# Design review: a two-helix minibinder against a Gordonia DUF2742 domain-containing protein

The target is a DUF2742 domain-containing protein from Gordonia.

Target sequence: MAVNYPATRSFIVRAGLLVPSPQFATPGWLDLDPADPRWRSSIARAALAWAYETHTLAETLADQLRADDKLARQRLREMSHDLSAATSWASKAKVIRDRAEFDREHPDLRRRPAC

Starting binder, the first parent sequence: SLEELLEFLKEQLEIIENVKRLAKKYRNGSKSVRKILKRMVDASKIAEEAIKIFVEIVKKEIEAEN

Here is the predicted structure of the unmutated complex.
């Protein structure tokens, strides 16, 4: 998605499209004859302004999404730690239950308590 | 070249469509993300008009060279 503004601007300049001109879609531009070089220049300037603004905003957006993702990953790590702790207790309880169940099913193999 | 310029302009139109798609995708995103995307969409409205005109200009000049 990122637009390389410097390379884009360099290409438009090499094509000879940047001359002083009124702002696109204003009365000054609307009064221009389409054959006037300024008519095309205003269009190219609008495209270039978009490329510059979008490049800047795209970097800002990427930074914000990265920050939001970092926070979300921190929350997931905290939740995973809590789940692992809960899972560890559940695993321990399962081992105790399985041992008790084994002892019930195999009473002859169970060690007798000493007196 | 005019063909390189045409490809650049078409890429800008694709980026505009991607911005619109991202704004829809993140409509329930963070306030900061929504604000940035709204600014990008607003900026794209005038640019899209200019770029579409420029695409047709460049196409006609390419045809005239051929």
């Amino acid at each position: 998605m990122a637009v390389n503004y410097p390379a884009t601007r360099s290409f438009i300049v090499r094509a000879g499209l940047l001359v002083p001109s009124p702002q696109f879609a204003t009365p000054g531009w609307l009064d221009l004859d389409p054959a006037d070089p300024r008519w095309r220049s205003s269009i190219a300037r609008a495209a270039l302004a978009w490329a510059y603004e979008t490049h800047t905003l795209a970097e800002t957006l990427a930074d914000q999404l990265r920050a939001d993702d970092k926070l979300a990953r921190q929350r997931l790590r905290e939740m995973s730690h809590d789940l692992s702790a809960a899972t560890s207790w559940a695993s321990k309880a399962k081992v105790i239950r399985d041992r008790a169940e084994f002892d019930r099913e195999h009473p002859d193999l169970r060690r007798r308590p000493a007196c | 070249s005019l063909e390189e310029l045409l490809e650049f302009l078409k890429e800008q139109l694709e980026i505009i469509e991607n911005v619109k798609r991202l704004a829809k995708k993140y409509r329930n995103g963070s306030k900061s993300v929504r604000k940035i995307l709204k600014r990008m969409v607003d900026a794209s409205k005038i640019a899209e008009e200019a770029i579409k005109i420029f695409v047709e200009i460049v196409k006609k000049e390419i045809e005239a060279e051929n």

Every structure and every binding outcome described here is computed: the verdicts rest on a prediction about the interface, not on a laboratory measurement.

## I15->T

The first candidate changed one residue in the middle of the binder's helix 1. Under I15->T, the interface with the target was predicted to become neither stronger nor weaker. In the parent sequence, I15 made only loose contact with the target's M1, V3, W50 and T54. T15 kept a light touch on W50 and T54. Elsewhere, binder F54 picked up target I12, while binder I57 let go of target W39. Threonine is smaller and more polar than isoleucine, but there was little contact here to lose, which probably explains the flat result. The parent sequence stayed as it was.

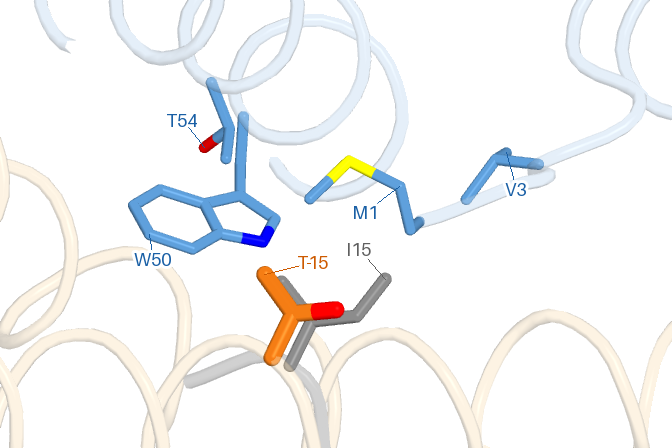
I15->T, with the old side chain in gray, the new one in orange and target residues M1, V3, W50 and T54 in blue. Each close-up shows one of several predicted models, with close polar atoms joined by dashes; the text follows the consensus of the predictions, so the two can differ.

## I36->M + S44->E + A50->T

This candidate made three swaps along helix 2. Together, I36->M + S44->E + A50->T were predicted to disfavor complex formation strongly. In the parent sequence, I36 sat among target L57, T60, L61 and Q64, S44 lay against W50, and A50 rested on F24. With the swaps in place, the model did not settle on a docked arrangement, so there are no new contacts to compare. Placing a charged glutamate where a small serine had faced a tryptophan may have contributed, but the three changes came together and none can be singled out. The parent sequence was kept.

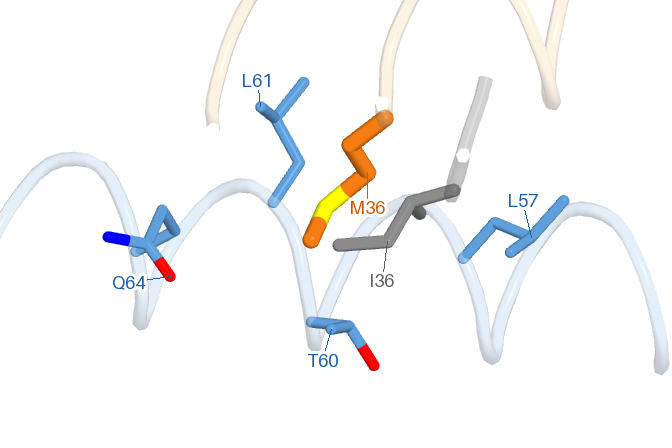
I36->M beside target residues L57, T60, L61 and Q64.

## L37->F + M40->Q + F54->Y

Three more helix 2 positions changed at once. Bottom line on L37->F + M40->Q + F54->Y: much poorer predicted binding. The original L37 contacted target L61, M40 covered L57 and A58, and F54 filled a pocket formed by L17, I43 and A44. All three are nonpolar side chains meeting mostly nonpolar target residues. The swaps enlarged one of them and added polar groups at the other two, a plausible source of trouble. No reliable docked model emerged, so the damage cannot be assigned to any one swap. The parent sequence was unchanged.

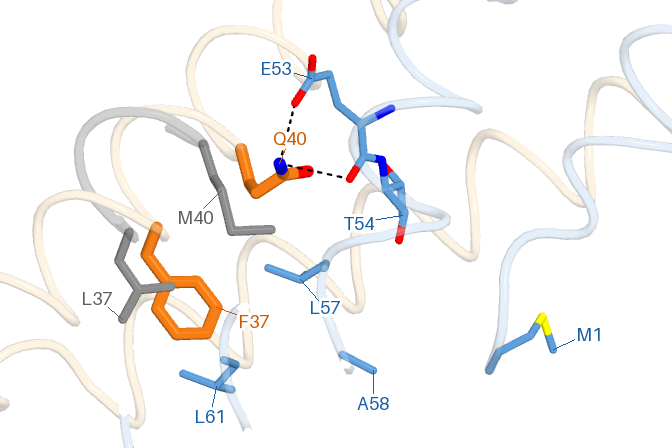
M40->Q and L37->F near target residues M1, E53, T54, L57, A58 and L61.

## F8->Y + L37->M + E49->R

This candidate touched both helices: position 8 near the start of helix 1, and positions 37 and 49 in helix 2. Here F8->Y + L37->M + E49->R lowered predicted binding sharply. Before the change, F8 lay on target T8, L37 on L61 and E49 on F24. The modelling gave no trustworthy placement for the new side chains. R49 replaced one charged residue with another beside an aromatic ring, so it brought no obvious nonpolar gain, but the share of blame among the three remains unknown. The parent sequence carried on unaltered.

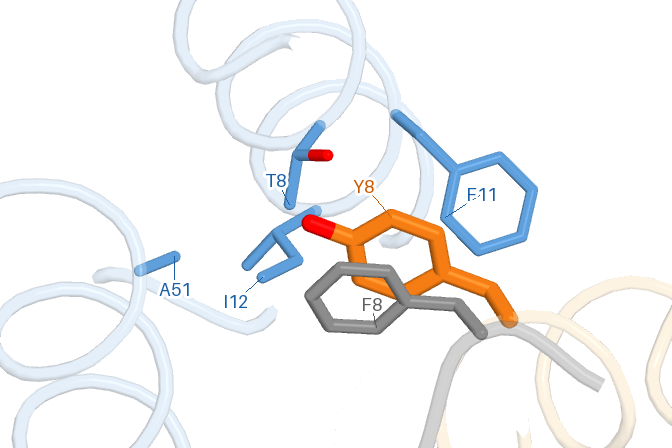
F8->Y, laid onto the earlier design's pose, near target residues T8, F11, I12 and A51.

## I53->V

Position 53 lies in the later half of helix 2. Once the I53->V variant was considered, binding to the target was expected to decrease relative to the parent sequence. I53 had touched target F24, W39 and I43. V53 held on to W39 and I43 but no longer reached F24. Three contacts with W50 also disappeared: the hydrogen bond from Q12 and the packing of A43 and S44. Valine is one carbon shorter than isoleucine, which likely accounts for the missing contact with F24. The parent sequence was retained.

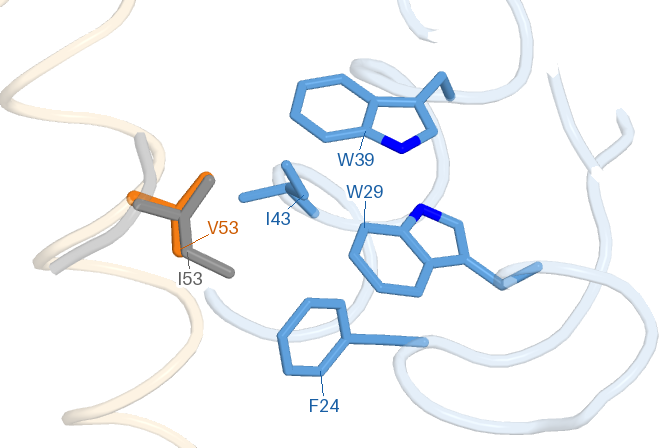
I53->V among target residues F24, W29, W39 and I43.

## I15->L + I51->A + I53->V

I53->V came back here in company with a helix 1 swap and a second helix 2 swap. Binding to the target under I15->L + I51->A + I53->V was predicted to be badly impaired. In the parent sequence, I51 was wedged against target A47 and W50, I53 met F24, W39 and I43, and I15 made only slight contact. The model found no dependable docked arrangement for the triple. Cutting I51 back to alanine removes much of a nonpolar side chain facing a tryptophan, a likely contributor, though the set does not isolate it. The parent sequence remained in place.

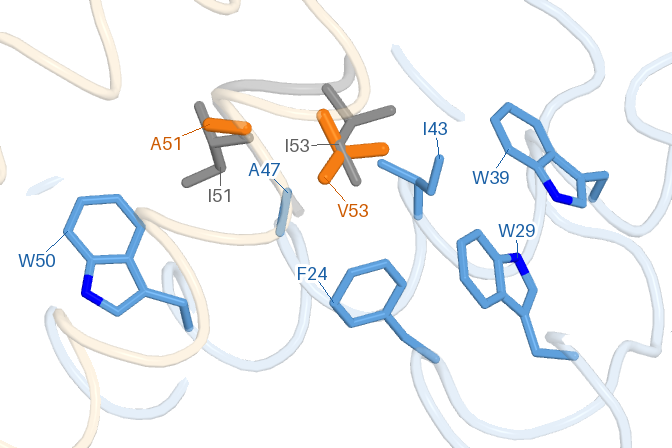
I53->V and I51->A near target residues F24, W29, W39, I43, A47 and W50.

## A47->W

A47 sits on the target-facing side of helix 2, against W50. Under A47->W, the interface with the target was predicted to become weaker. The new tryptophan gained contacts of its own, reaching target F24 and A46 as well as W50, and binder F8 added A51. In exchange, binder I46, E49 and I53 all lost their hold on F24. The much larger side chain probably crowded out its neighbors, so one residue's gain came at the expense of three. The parent sequence was not replaced.

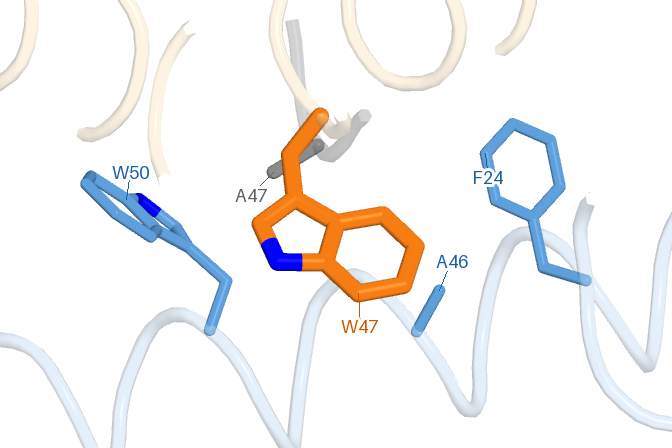
A47->W beside target residues F24, A46 and W50.

## E49->I

This candidate revisited position 49, in helix 2 next to target F24. E49->I was predicted to favor complex formation. Both the old glutamate and the new isoleucine lay against F24, so the partner stayed the same while the chemistry changed. A nonpolar side chain suits a phenylalanine ring better than a charged one does, which is the likeliest reason for the gain. Farther away, binder Y26 also formed a hydrogen bond and packing contact with target H106. E49->I was carried forward, giving a new parent sequence.

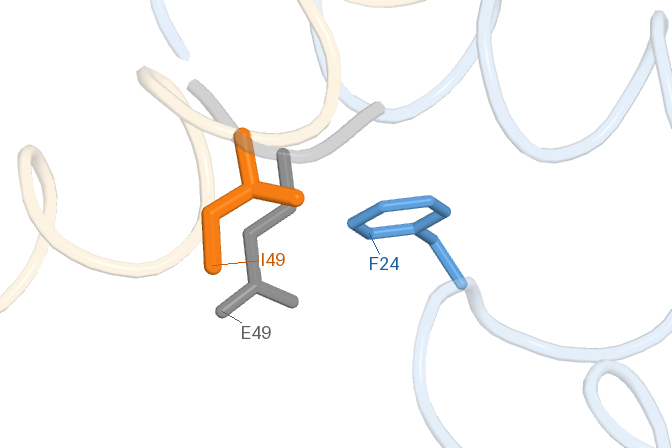
E49->I facing target residue F24.

## L37->D

Position 37, previously changed only in groups, was now tested alone. Bottom line on L37->D: far poorer predicted binding. L37 had rested on target L61, a contact between two nonpolar side chains. With aspartate there, the docked model was no longer reliable, and no replacement contact can be described. Putting a negative charge where leucine had met leucine is a plausible cause, since the charge would lose favorable contact with water without gaining a partner. The parent sequence, now with I49, was kept.

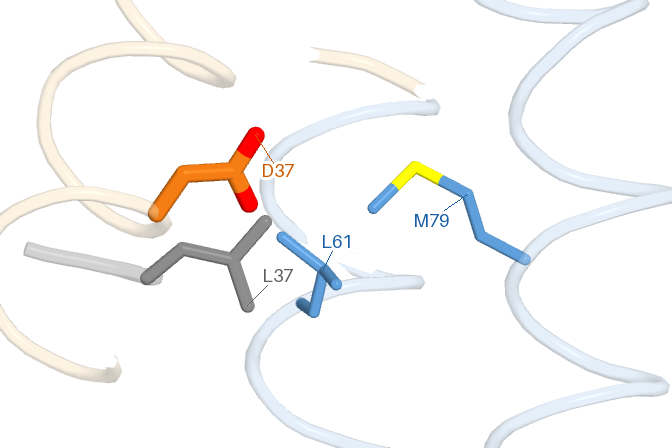
L37->D near target residues L61 and M79.

## F8->W

Position 8, on helix 1, was also tried by itself. Here F8->W raised predicted binding. In the current parent sequence, F8 touched target V3, T8 and A51. W8 preserved all three contacts and added a hydrogen bond to T8. Tryptophan offers a larger aromatic surface than phenylalanine, along with a polar N-H group, and either may have helped. Y26 lost both of its recent contacts with H106, so the predicted gain did not depend on them. F8->W joined E49->I in the new parent sequence.

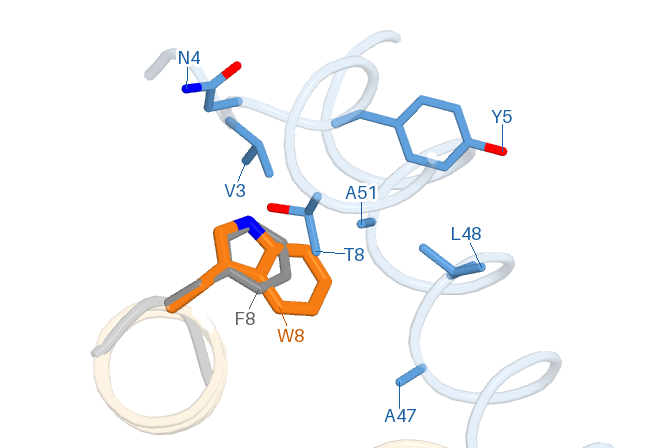
F8->W among target residues V3, N4, Y5, T8, A47, L48 and A51.

## E7->A

E7 is the neighbor of W8 on helix 1, but it had no lasting contact with the target. Once the E7->A variant was considered, binding to the target was expected to stay level with the parent sequence. A7 made no lasting contact either. The one recorded shift was at binder E4, which came to rest on target V3. Removing a charge that had no partner on the target would be expected to matter little. The parent sequence, with W8 and I49, stood.

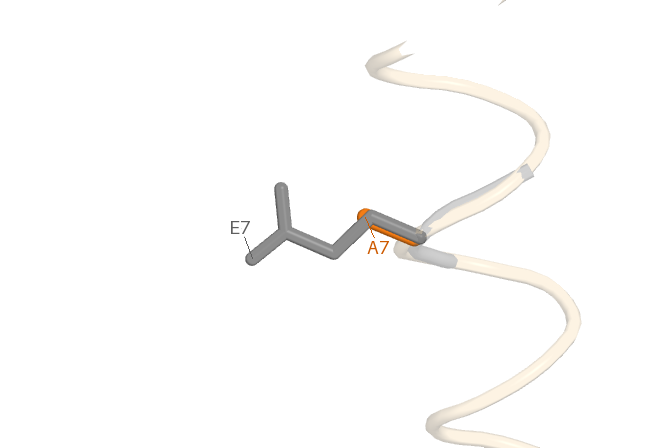
E7->A on the binder's helix 1, with no target residue close enough to be drawn.

## I51->F

I51 is a helix 2 residue set against target A47 and W50. Binding to the target under I51->F was predicted to be severely impaired. Strikingly, F51 touched the same two target residues. The losses were around it: Q12 gave up its hydrogen bond to W50, and A43 and S44 moved out of contact with that tryptophan, while I15 moved into contact with it. The bulkier aromatic ring may have disturbed a closely fitted area, although the contacts alone do not explain so large a drop. The parent sequence was unchanged.

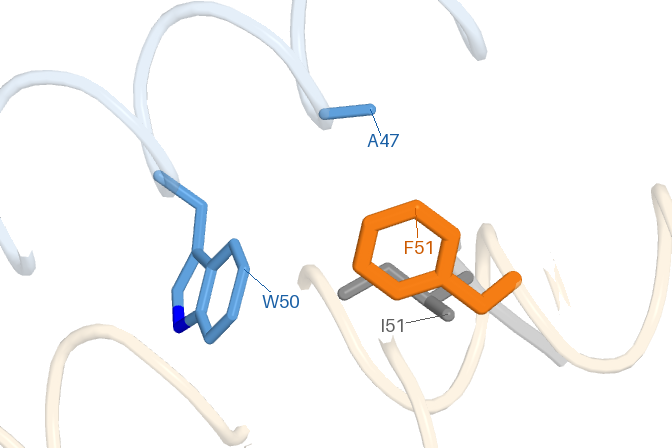
I51->F against target residues A47 and W50.

## F54->L

F54 lies deep in the helix 2 contact surface. Under F54->L, the interface with the target was predicted to become weaker. F54 had reached five target residues: I12, L17, I43, A44 and A47. L54 kept only I43 and A44. Leucine is still nonpolar, but it is smaller and lacks the aromatic ring, so it probably filled less of this pocket. The parent sequence kept its phenylalanine.

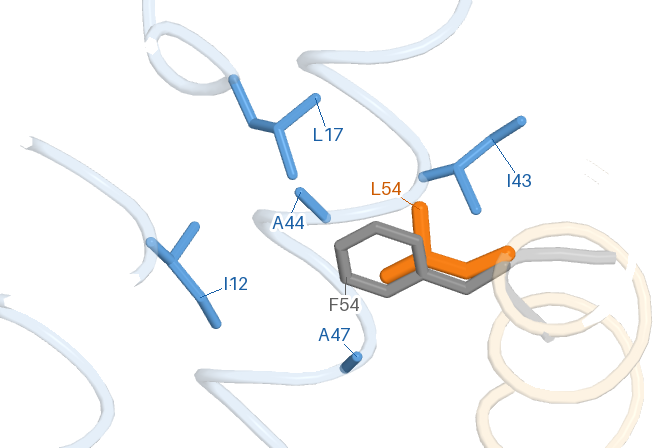
F54->L among target residues I12, L17, I43, A44 and A47.

## I16->P

I16 sits in the middle of helix 1, facing target W50. I16->P was predicted to disfavor complex formation strongly. P16 had no lasting contact with the target. I15 moved onto W50, but L5 lost I12, W8 lost A51, and Q12 lost its hydrogen bond to W50. Proline lacks the backbone N-H that a helix normally uses for hydrogen bonding, so a disturbed helix is a reasonable explanation for losses spread along its length. The parent sequence was retained.

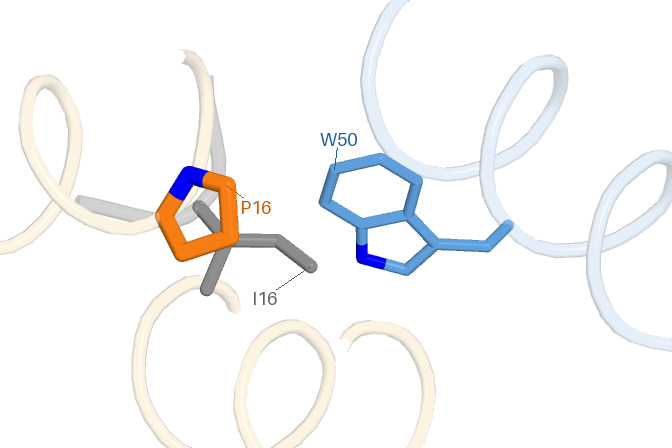
I16->P near target residue W50.

## Q12->H

Q12, one turn before I16, both packed against W50 and formed a hydrogen bond to it. Bottom line on Q12->H: much poorer predicted binding. H12 still lay on W50 and added contact with V3, but the hydrogen bond was gone. Losing that polar interaction may be part of the answer, yet the remaining contacts look too healthy to account for the size of the predicted fall. The parent sequence kept Q12.

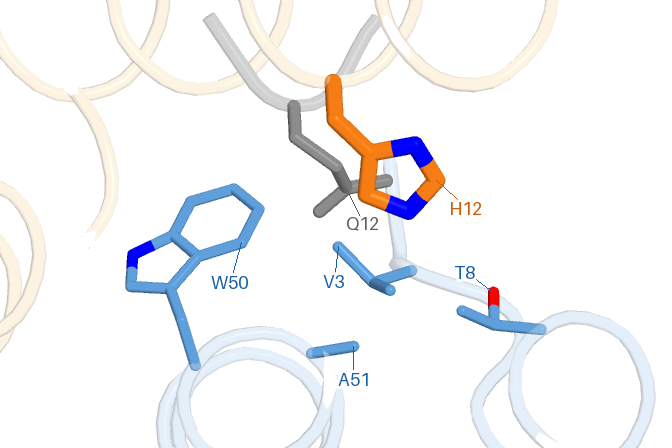
Q12->H near target residues V3, T8, W50 and A51.

## L9->E + L37->F + I57->G

This candidate joined a helix 1 swap to two in helix 2. Here L9->E + L37->F + I57->G lowered predicted binding sharply. L9 had only grazed target A47, whereas L37 lay on L61 and I57 on W39. The model did not produce a dependable docked arrangement. Glycine removes the whole side chain that had met W39, which may have hurt, but the three effects cannot be separated. The parent sequence was left alone.

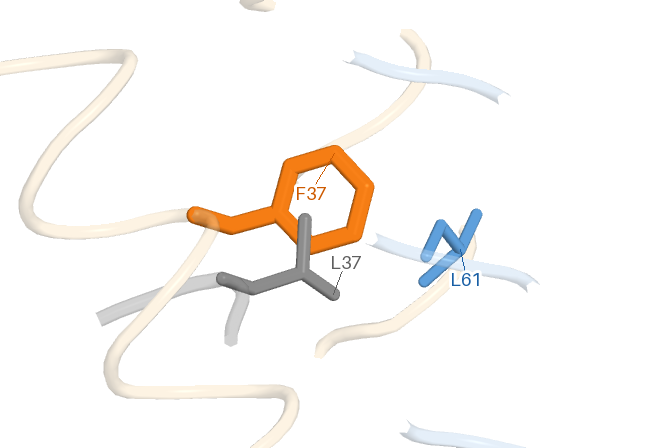
L37->F beside target residue L61.

## A43->G + I46->T + I53->L

Three helix 2 positions changed together. Once the A43->G + I46->T + I53->L variant was considered, binding to the target was expected to increase relative to the parent sequence. G43 made only faint contact with W50, where A43 had packed more fully. T46 stayed against F24. L53 kept F24 and I43 but exchanged W39 for W29. Q12 lost its hydrogen bond to W50, so that bond was not essential to a better prediction. Leucine retained enough nonpolar bulk to stay on F24, which may have helped, but the gain belongs to the set. All three swaps were carried forward.

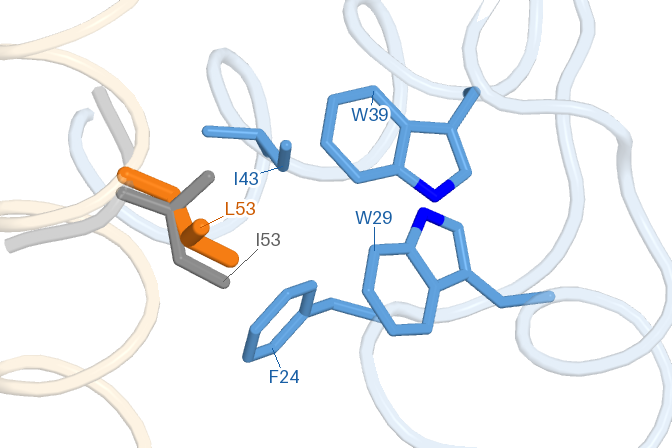
I53->L among target residues F24, W29, W39 and I43.

## The resulting design

That last candidate is the overall best. It carries F8->W, A43->G, I46->T, E49->I and I53->L, and its predicted binding is far better than that of the starting binder.

Final binder sequence: SLEELLEWLKEQLEIIENVKRLAKKYRNGSKSVRKILKRMVDGSKTAEIAIKLFVEIVKKEIEAEN

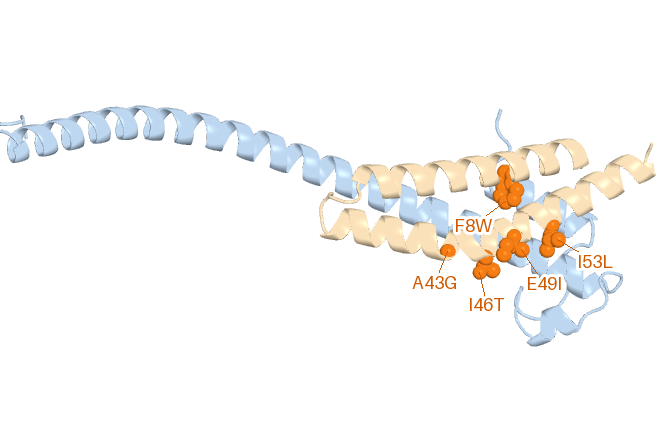
The whole final complex, with the target in pale blue, the binder in pale orange and the side chains that differ from the start as orange spheres.

## What this target wants from a binder

The predictions favor a mostly nonpolar, closely fitted surface across two helices. Target W50 is the busiest meeting point, contacted in the final model by binder Q12, I15, I16, S44, A47 and I51. Position 16 should avoid proline, 12 is best left as glutamine rather than histidine, and 51 as isoleucine rather than phenylalanine. Position 47 favors small alanine over tryptophan. Position 15 is more forgiving, since threonine was predicted to be neutral.

Around target F24, position 49 wants a nonpolar side chain such as isoleucine in place of glutamate. Position 53 needs enough length: valine was predicted to be worse, while leucine appeared in a successful set. That same set shows that G43 and T46 can be accommodated, not that either helps alone.

Near target V3, T8 and A51, a large aromatic at position 8 is favored, with tryptophan ahead of phenylalanine. Position 54 favors phenylalanine over leucine in the pocket around L17, I43 and A44. Position 37 should stay leucine against L61: aspartate was strongly disfavored alone, while phenylalanine and methionine were tested only in groups that fared badly.

Charge belongs where it has a partner, as with binder R39 and target E53, or binder E61 and target R40 in the final model. Above all, a new contact is no guarantee of a better prediction: W47 gained several while its neighbors lost theirs.